User: The target is the Antitoxin SocA-like Panacea domain-containing protein from a Dysgonomonas species.

Target sequence: MCLGMTVNKDLIGNLIIYIVDYCKNISMPLYQTKLIKLLYLIDEESVRQNGTPITWLDYDVWQKGPVPSDIYLSKFPNLNKVNEYVSFEERSKKFLVVKKKEFNDSNFSEVDLEIIDKVLSVYGKKTSDELIEITHKPGSLWSKVVEEKNIKFSHENHTSDESIDFLQLIAADDKFKRFNYWAARECLETNLAL

Starting minibinder: MSEAKKIIKEIAEFVKENKLNFPINLLNIVIMALKKGDKELLEEAFEFLSIALEEAIKRLAKRDKKKADELQKLFDELKKEIQ

The predicted pose of the binder on its target:
């Protein structure tokens, strides 16, 4: 799904650098498969707290959980939109995330960083497989899409054209959060930046 | 309209410089509504923008009263242009 949206690559690149620095501080390498789950969980938490995600990445519903196709290009890992900020370097059939720049906080509010730190404190030491299982729990957005669209994954088909719908985390009667979410999507879809 | 757009841009710069938790895209929607002459959208968007500005000013005042006063001045000026 979802092509034609413009993402803020400076924000996303710096968020990835922040996550790399976190993993270094806890002496754990960060691989691409774990990175993309942490990005999803950060955005999910931001929607729960503020009504909007931080990155505005679109997440595809794949067998192994939500996947941001603008970041995850399994065949050509360094053709992603953040290659100015990080590289994905092959290590034993995985891709290690390596930063090219130091973190710059200009795109983040204090609340954004609090949300990021919270997610990293809870999930940052977990394996990619553990994070996938978290995104698969009954009642998760991933599970809702799989069930509602009757998605059938197989040994030969691990992807789908369906996307995560963050709006489902916002109560239907919360007019402020729903309007804010709509406003942000409208601006992204029309490239409205006046 | 030109003055409202200028004030909205000043608010956007203020929000970014001070790293406020603020729904910045509401500012863009108000500008869009002004350009299109969409009075219904303008009224709704400005109502939500006003709520967001009031909360931002309140939170900012707890840590920096001078900056909160600056944002309040911008908000007051915007109200005069739109209401």
């Amino acid at each position: 799904m979802c092509l034609g949206m413009t993402v803020n690559k400076d924000l996303i690149g710096n968020l990835i650098i922040y996550i790399v620095d976190y993993c270094k501080n806890i002496s754990m390498p960060l691989y691409q498969t774990k990175l993309i789950k942490l990005l999803y969980l950060i955005d999910e938490e931001s929607v729960r707290q503020n009504g909007t995600p931080i990155t505005w990445l679109d997440y595809d519903v794949w067998q192994k959980g939500p996947v941001p196709s603008d970041i995850y290009l399994s065949k050509f890992p360094n053709l992603n939109k953040v290659n100015e900020y990080v590289s994905f370097e092959e290590r034993s059939k995985k891709f290690l995330v390596v930063k090219k720049k130091e973190f710059n906080d200009s795109n983040f509010s204090e609340v954004d960083l609090e949300i990021i730190d919270k997610v990293l404190s809870v999930y940052g030491k977990k394996t990619s497989d553990e994070l996938i299982e978290i995104t698969h729990k009954p009642g998760s957005l991933w599970s809702k899409v799989v069930e509602e669209k009757n998605i059938k994954f197989s040994h030969e088909n691990h992807t789908s054209d369906e996307s995560i719908d963050f709006l489902q985390l916002i109560a239907a009667d919360d007019k402020f959060k729903r309007f804010n979410y709509w406003a942000a999507r409208e601006c992204l879809e029309t490239n409205l930046a006046l | 309209m030109s003055e409202a757009k200028k004030i909205i841009k000043e608010i956007a710069e203020f929000v970014k410089e001070n790293k406020l938790n603020f729904p910045i895209n509401l500012l863009n929607i108000v500008i869009m509504a002004l350009k299109k002459g969409d009075k219904e959208l303008l009224e709704e968007a400005f109502e939500f923008l006003s709520i967001a500005l009031e909360e931002a000013i309140k939170r900012l005042a707890k840590r920096d009263k001078k900056k909160a006063d600056e944002l309040q001045k911008l908000f007051d000026e915007l109200k005069k242009e739109i209401q």

Advisor: All structures and binding effects here are computed predictions, presumably reasonable but not measured.

User: The first variant makes P23S, N25Q and I29K. The binder's loop residue P23 touches target N180, while on helix 2, N25 meets target A184 and C187, and I29 meets target W182, A183, E186 and C187. What happens?

Advisor: It is predicted to bind much more weakly, and cannot be placed reliably on the target. A lysine in a largely nonpolar patch may be costly, though any of the changes could be responsible. The starting design remains the template.

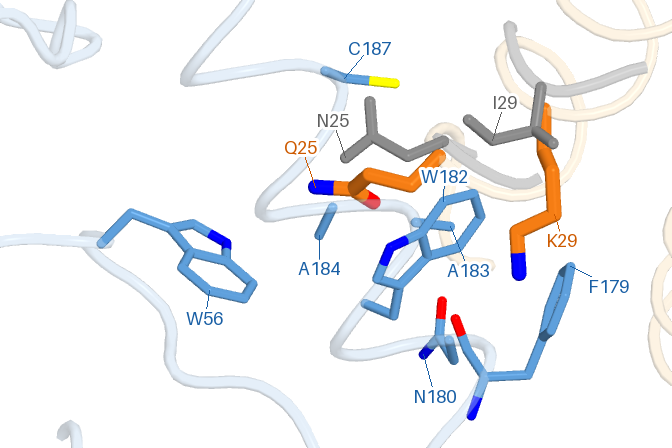
I29K and N25Q overlaid on the earlier pose near target W182, A183, A184 and C187, with old side chains gray, new ones orange and target residues blue. Each close-up shows one of several predicted models, with close polar atoms joined by dashes; the text follows the consensus of the predictions, so the two can differ.

User: What about L26Y, N28R and E44P? Binder L26 and E44 touch target F179, and N28 touches target C187 and L192.

Advisor: These are predicted to destabilize the complex greatly, leaving no dependable binding arrangement. Proline may disrupt helix 3, but its effect is not isolated.

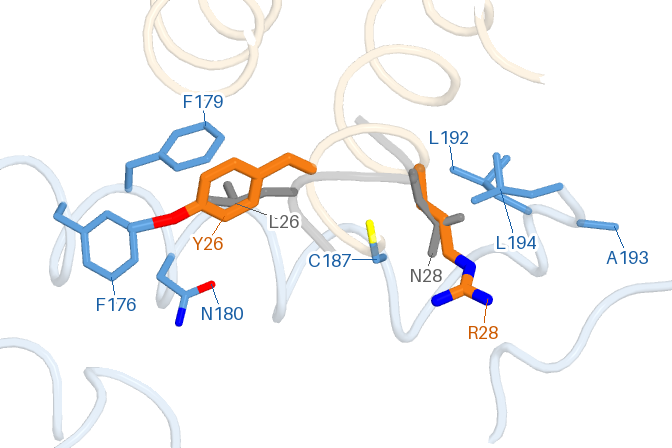
N28R and L26Y near target F179, C187 and L192.

User: And N21R, M32Q and L41I? Binder N21 hydrogen-bonds to target N50 and touches V111, M32 meets target L192, and L41 rests against target F179 and W182.

Advisor: This is a far poorer predicted binder. Its placement is too uncertain for contacts to explain why.

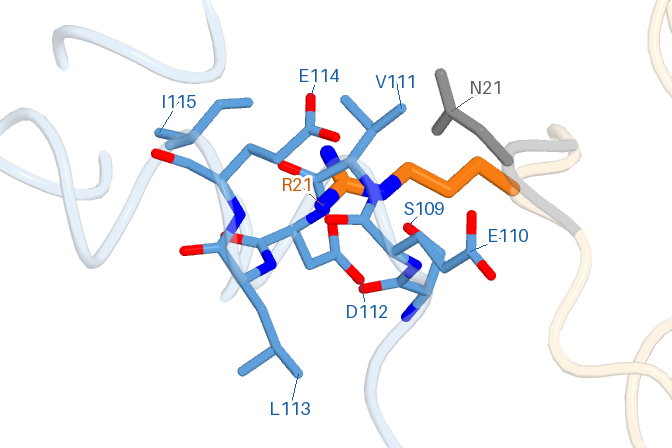
N21R overlaid on the earlier pose near target S109, V111 and D112.

User: What does N25A do alone, where the asparagine touches target A184 and C187?

Advisor: It is predicted to be beneficial, and this variant becomes the template. A25 contacts target M5, A183 and A184. Binder A12 gains target L3, while I29 loses target C187. A small, helix-favoring side chain probably fits better against the target's alanines.

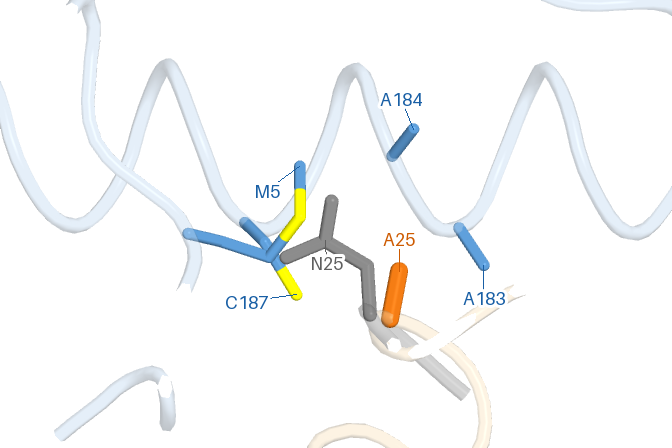
N25A with target M5, A183, A184 and C187.

User: Next come K16E, L20I and R63K. Binder K16 has no stable contact, L20 grazes target S109, and R63 forms a salt bridge with target E110.

Advisor: The variant is predicted to bind more weakly. The new residues behave much like the old, salt bridge included, but binder K19 loses a backbone hydrogen bond to target E110, and A12 loses target L3. The binder's loop may have shifted.

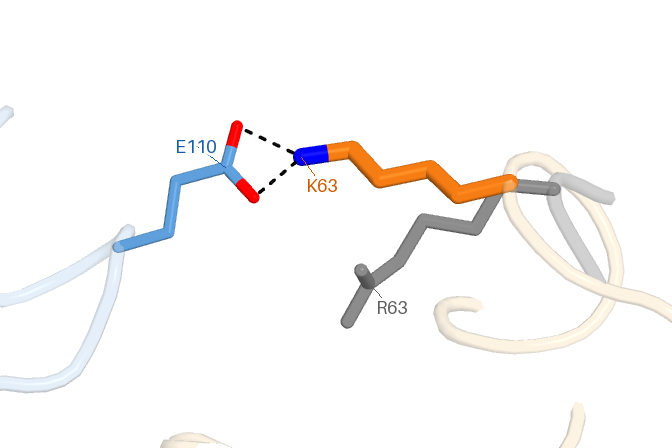
R63K beside target E110.

User: How does P23L fare, replacing the loop proline that touches target N180?

Advisor: It is predicted to be strongly deleterious. L23 makes no lasting contact, binder N21 loses target N50 and V111, and binder A12 and N28 pick up target L194. Proline plausibly holds the loop in a shape that positions N21.

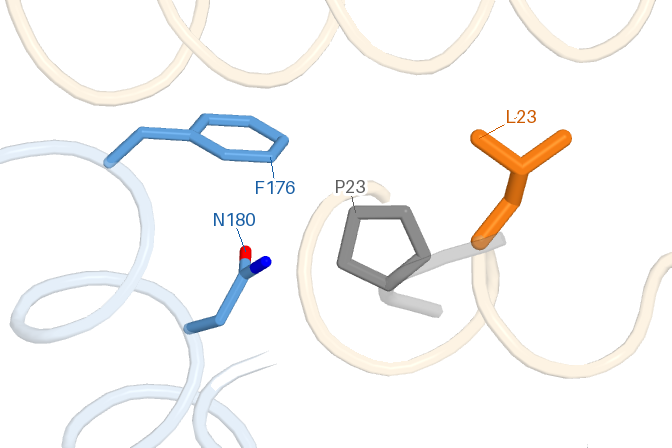
P23L near target F176 and N180.

User: What about N28K, M32R and F48Y? In this template, N28 touches target C2, L3 and C187, hydrogen-bonding to L3's backbone. Binder M32 has no steady partner, and F48 lies against target K175, F176 and F179.

Advisor: Together they are predicted to stabilize the complex, and all carry forward. K28 contacts target C187 and L192 through L194, with a hydrogen bond to L192's backbone. R32 forms a salt bridge with target E186, hydrogen-bonds to T190 and touches L192. Y48 keeps the same partners. A fuller grip on the target's C-terminal end probably helps, though no single change can be credited.

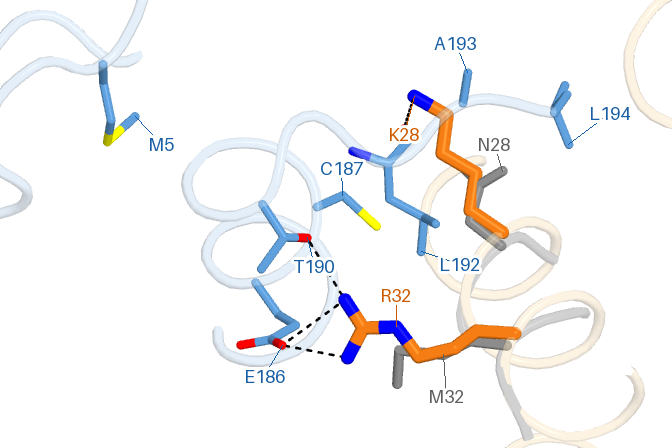
N28K and M32R with target E186, C187, T190 and L192 through L194.

User: How do L27V, K28E and R32Q fare? Binder L27 brushes target L194, while K28 and R32 make the contacts just described.

Advisor: Predicted binding is much weaker. E28 keeps only target C187, V27 and Q32 have no stable contacts, and binder I31 loses target L194. Losing the salt bridge and adding negative charge near the target's C-terminus may loosen that segment.

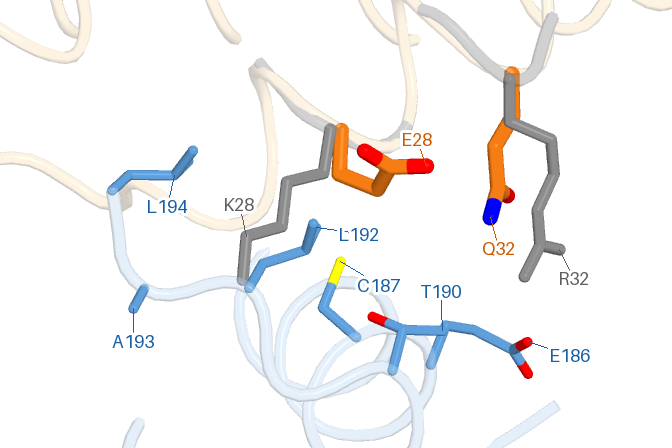
K28E and R32Q near target E186, C187, T190 and L192.

User: And A25Q, I31M and E44D? Binder A25 sits against target A183, A184 and C187, I31 against target L194, and E44 against target F179.

Advisor: This is a poorer predicted binder. Q25 gains a hydrogen bond to target N180 but loses C187, M31 keeps target L194, and D44 hardly reaches target F179. Binder L26 gains target F176, but K19 loses contacts with target D105, S109 and E110. The bulkier glutamine may displace the binder, and the shorter aspartate may also cost packing.

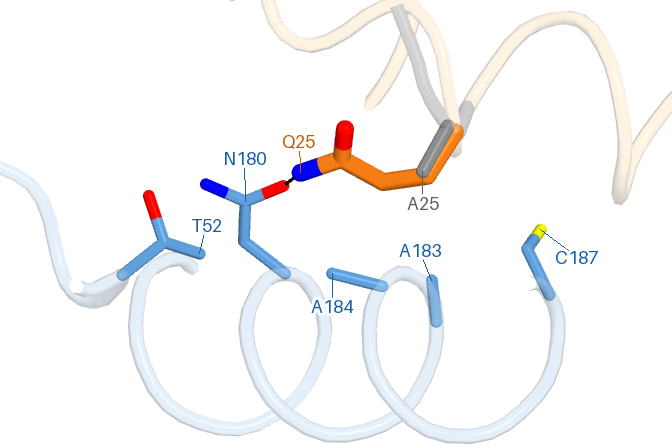
A25Q with target N180, A183, A184 and C187.

User: What of F22I, K35R and A52S? Binder F22 and K35 lack steady contacts, and A52 touches target F176.

Advisor: The variant is predicted to bind more tightly and becomes the template. I22 still has no partner, while R35 and S52 only graze target L192 and F176, respectively. Binder L41 gains target F179, and P23 loses target N180. These contacts do not clearly explain the gain.

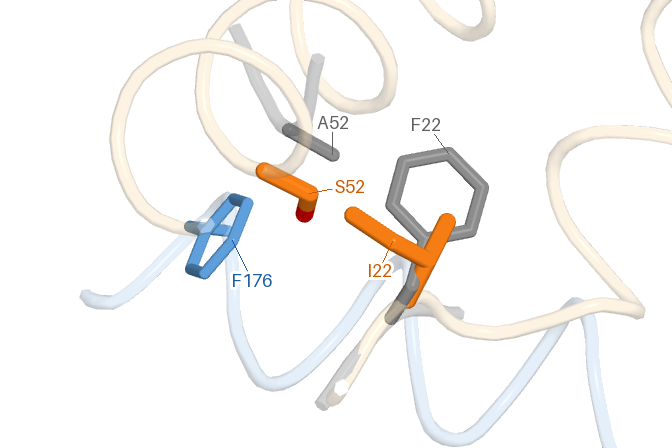
A52S and F22I, shown with target F176.

User: Next are K9L, N18E and N21K. On helix 1, K9 skims target L194 and N18 has no stable contact. Binder N21 still engages target N50 and V111.

Advisor: They are predicted to destabilize the complex. L9 settles against target L194, and E18 brushes target E110. K21 touches target S109 and V111 and forms a salt bridge with D112, which may not make up for the lost hydrogen bond to N50.

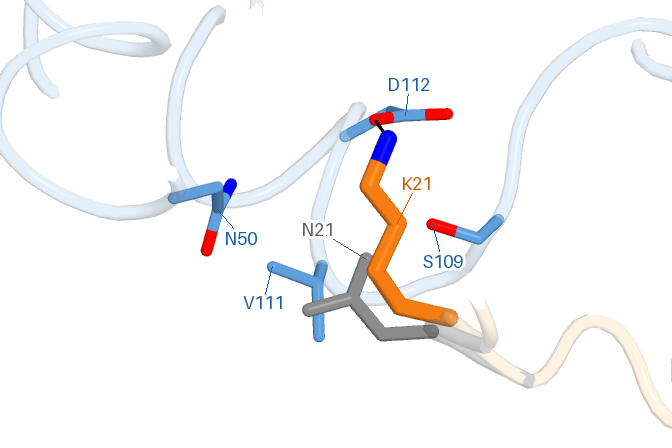
N21K with target N50, S109, V111 and D112.

User: What does K28I do? The lysine contacts target C187 and L192 through L194, and hydrogen-bonds to L192's backbone.

Advisor: It is predicted to be neutral, so the template keeps K28. Isoleucine touches the same residues without the hydrogen bond, while binder I31 and R32 lose packing against target L194 and E186, respectively. Nonpolar contact here seems to matter more than positive charge.

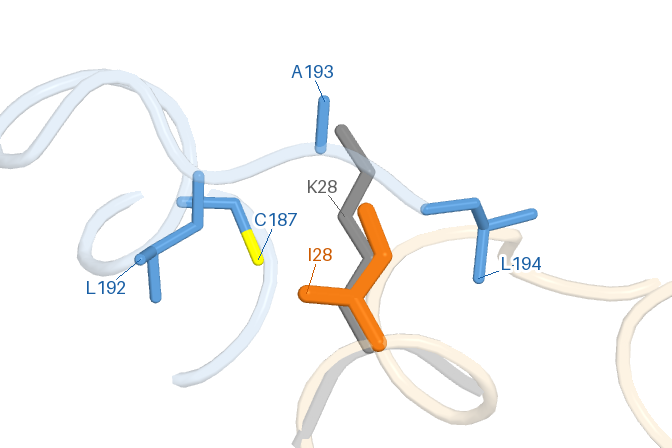
K28I with target C187, L192, A193 and L194.

User: How about I31M, E55M and F75L? Binder I31 touches target L194, while E55 on helix 3 and F75 on helix 4 have no steady partners.

Advisor: Predicted binding is about the same, and the template stays. M31 still meets target L194, and M55 and L75 make no lasting contact. Either nonpolar side chain apparently serves at 31.

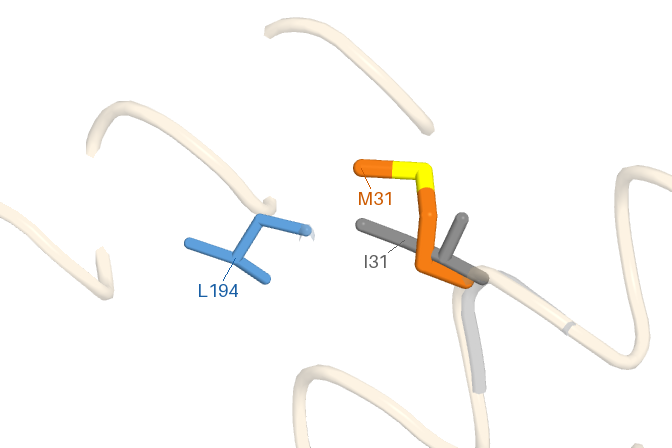
I31M beside target L194.

User: And E3K, K9L and N21K? Binder E3 has no stable contact, K9 grazes target L194, and N21 engages target N50 and V111.

Advisor: The combination is predicted to be deleterious. K3 finds no partner, L9 meets target L194, and K21 again trades target N50 for S109 and D112. That trade is a plausible cause, but N21K is never separated from K9L.

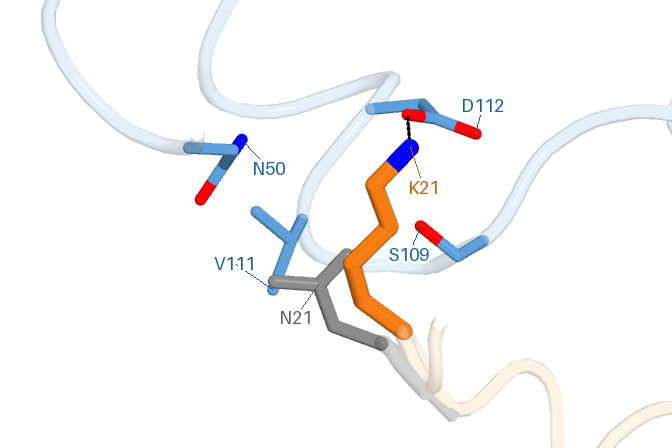
N21K near target N50, S109, V111 and D112.

User: What about E55M alone, where the glutamate has no steady target contact?

Advisor: It is predicted to be neutral and is not kept. Methionine makes no stable contact either, which probably explains why.

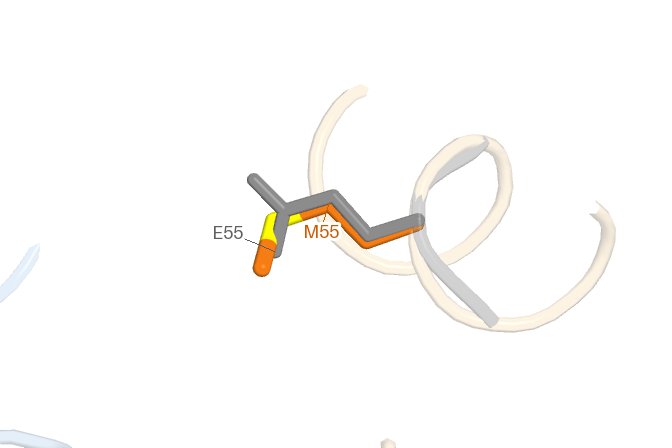
E55M, with no target residue close enough to draw.

User: Which design is best overall, and what does this target want?

Advisor: The best carries F22I, N25A, N28K, M32R, K35R, F48Y and A52S. It is a far better predicted binder than the start, with a confidently modelled interface.

Final sequence: MSEAKKIIKEIAEFVKENKLNIPIALLKIVIRALRKGDKELLEEAFEYLSISLEEAIKRLAKRDKKKADELQKLFDELKKEIQ

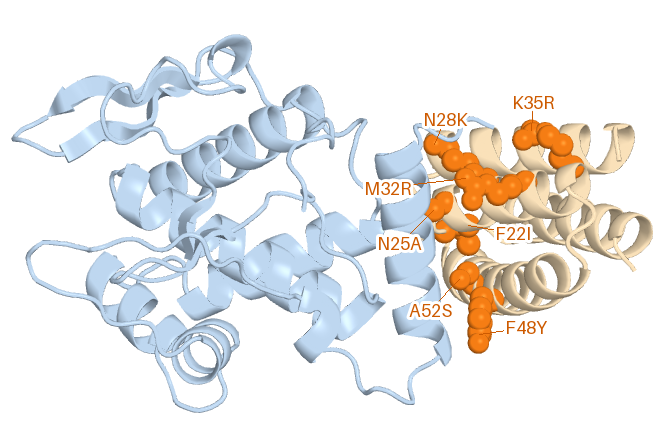
The final complex, with the target pale blue, the binder pale orange and side chains that differ from the start as orange spheres.

The predictions favor a largely nonpolar core, with binder L26, I29, L41, A45, Y48 and I51 covering target F176, F179, W182 and A183. On helix 2, they favor a small residue at 25, lysine or isoleucine at 28, a nonpolar residue at 31, and arginine at 32 to reach target E186 and T190.

They also favor keeping the polar contacts: binder K19 with target D105, N21 with target N50, and R59 and R63 with the target's acidic E110 region.

The clearest thing to avoid is replacing P23. On the less certain evidence of combined changes, the predictions also disfavor glutamine at 25 or 32, glutamate at 28, lysine at 29, a long basic residue at 21, and proline at 44.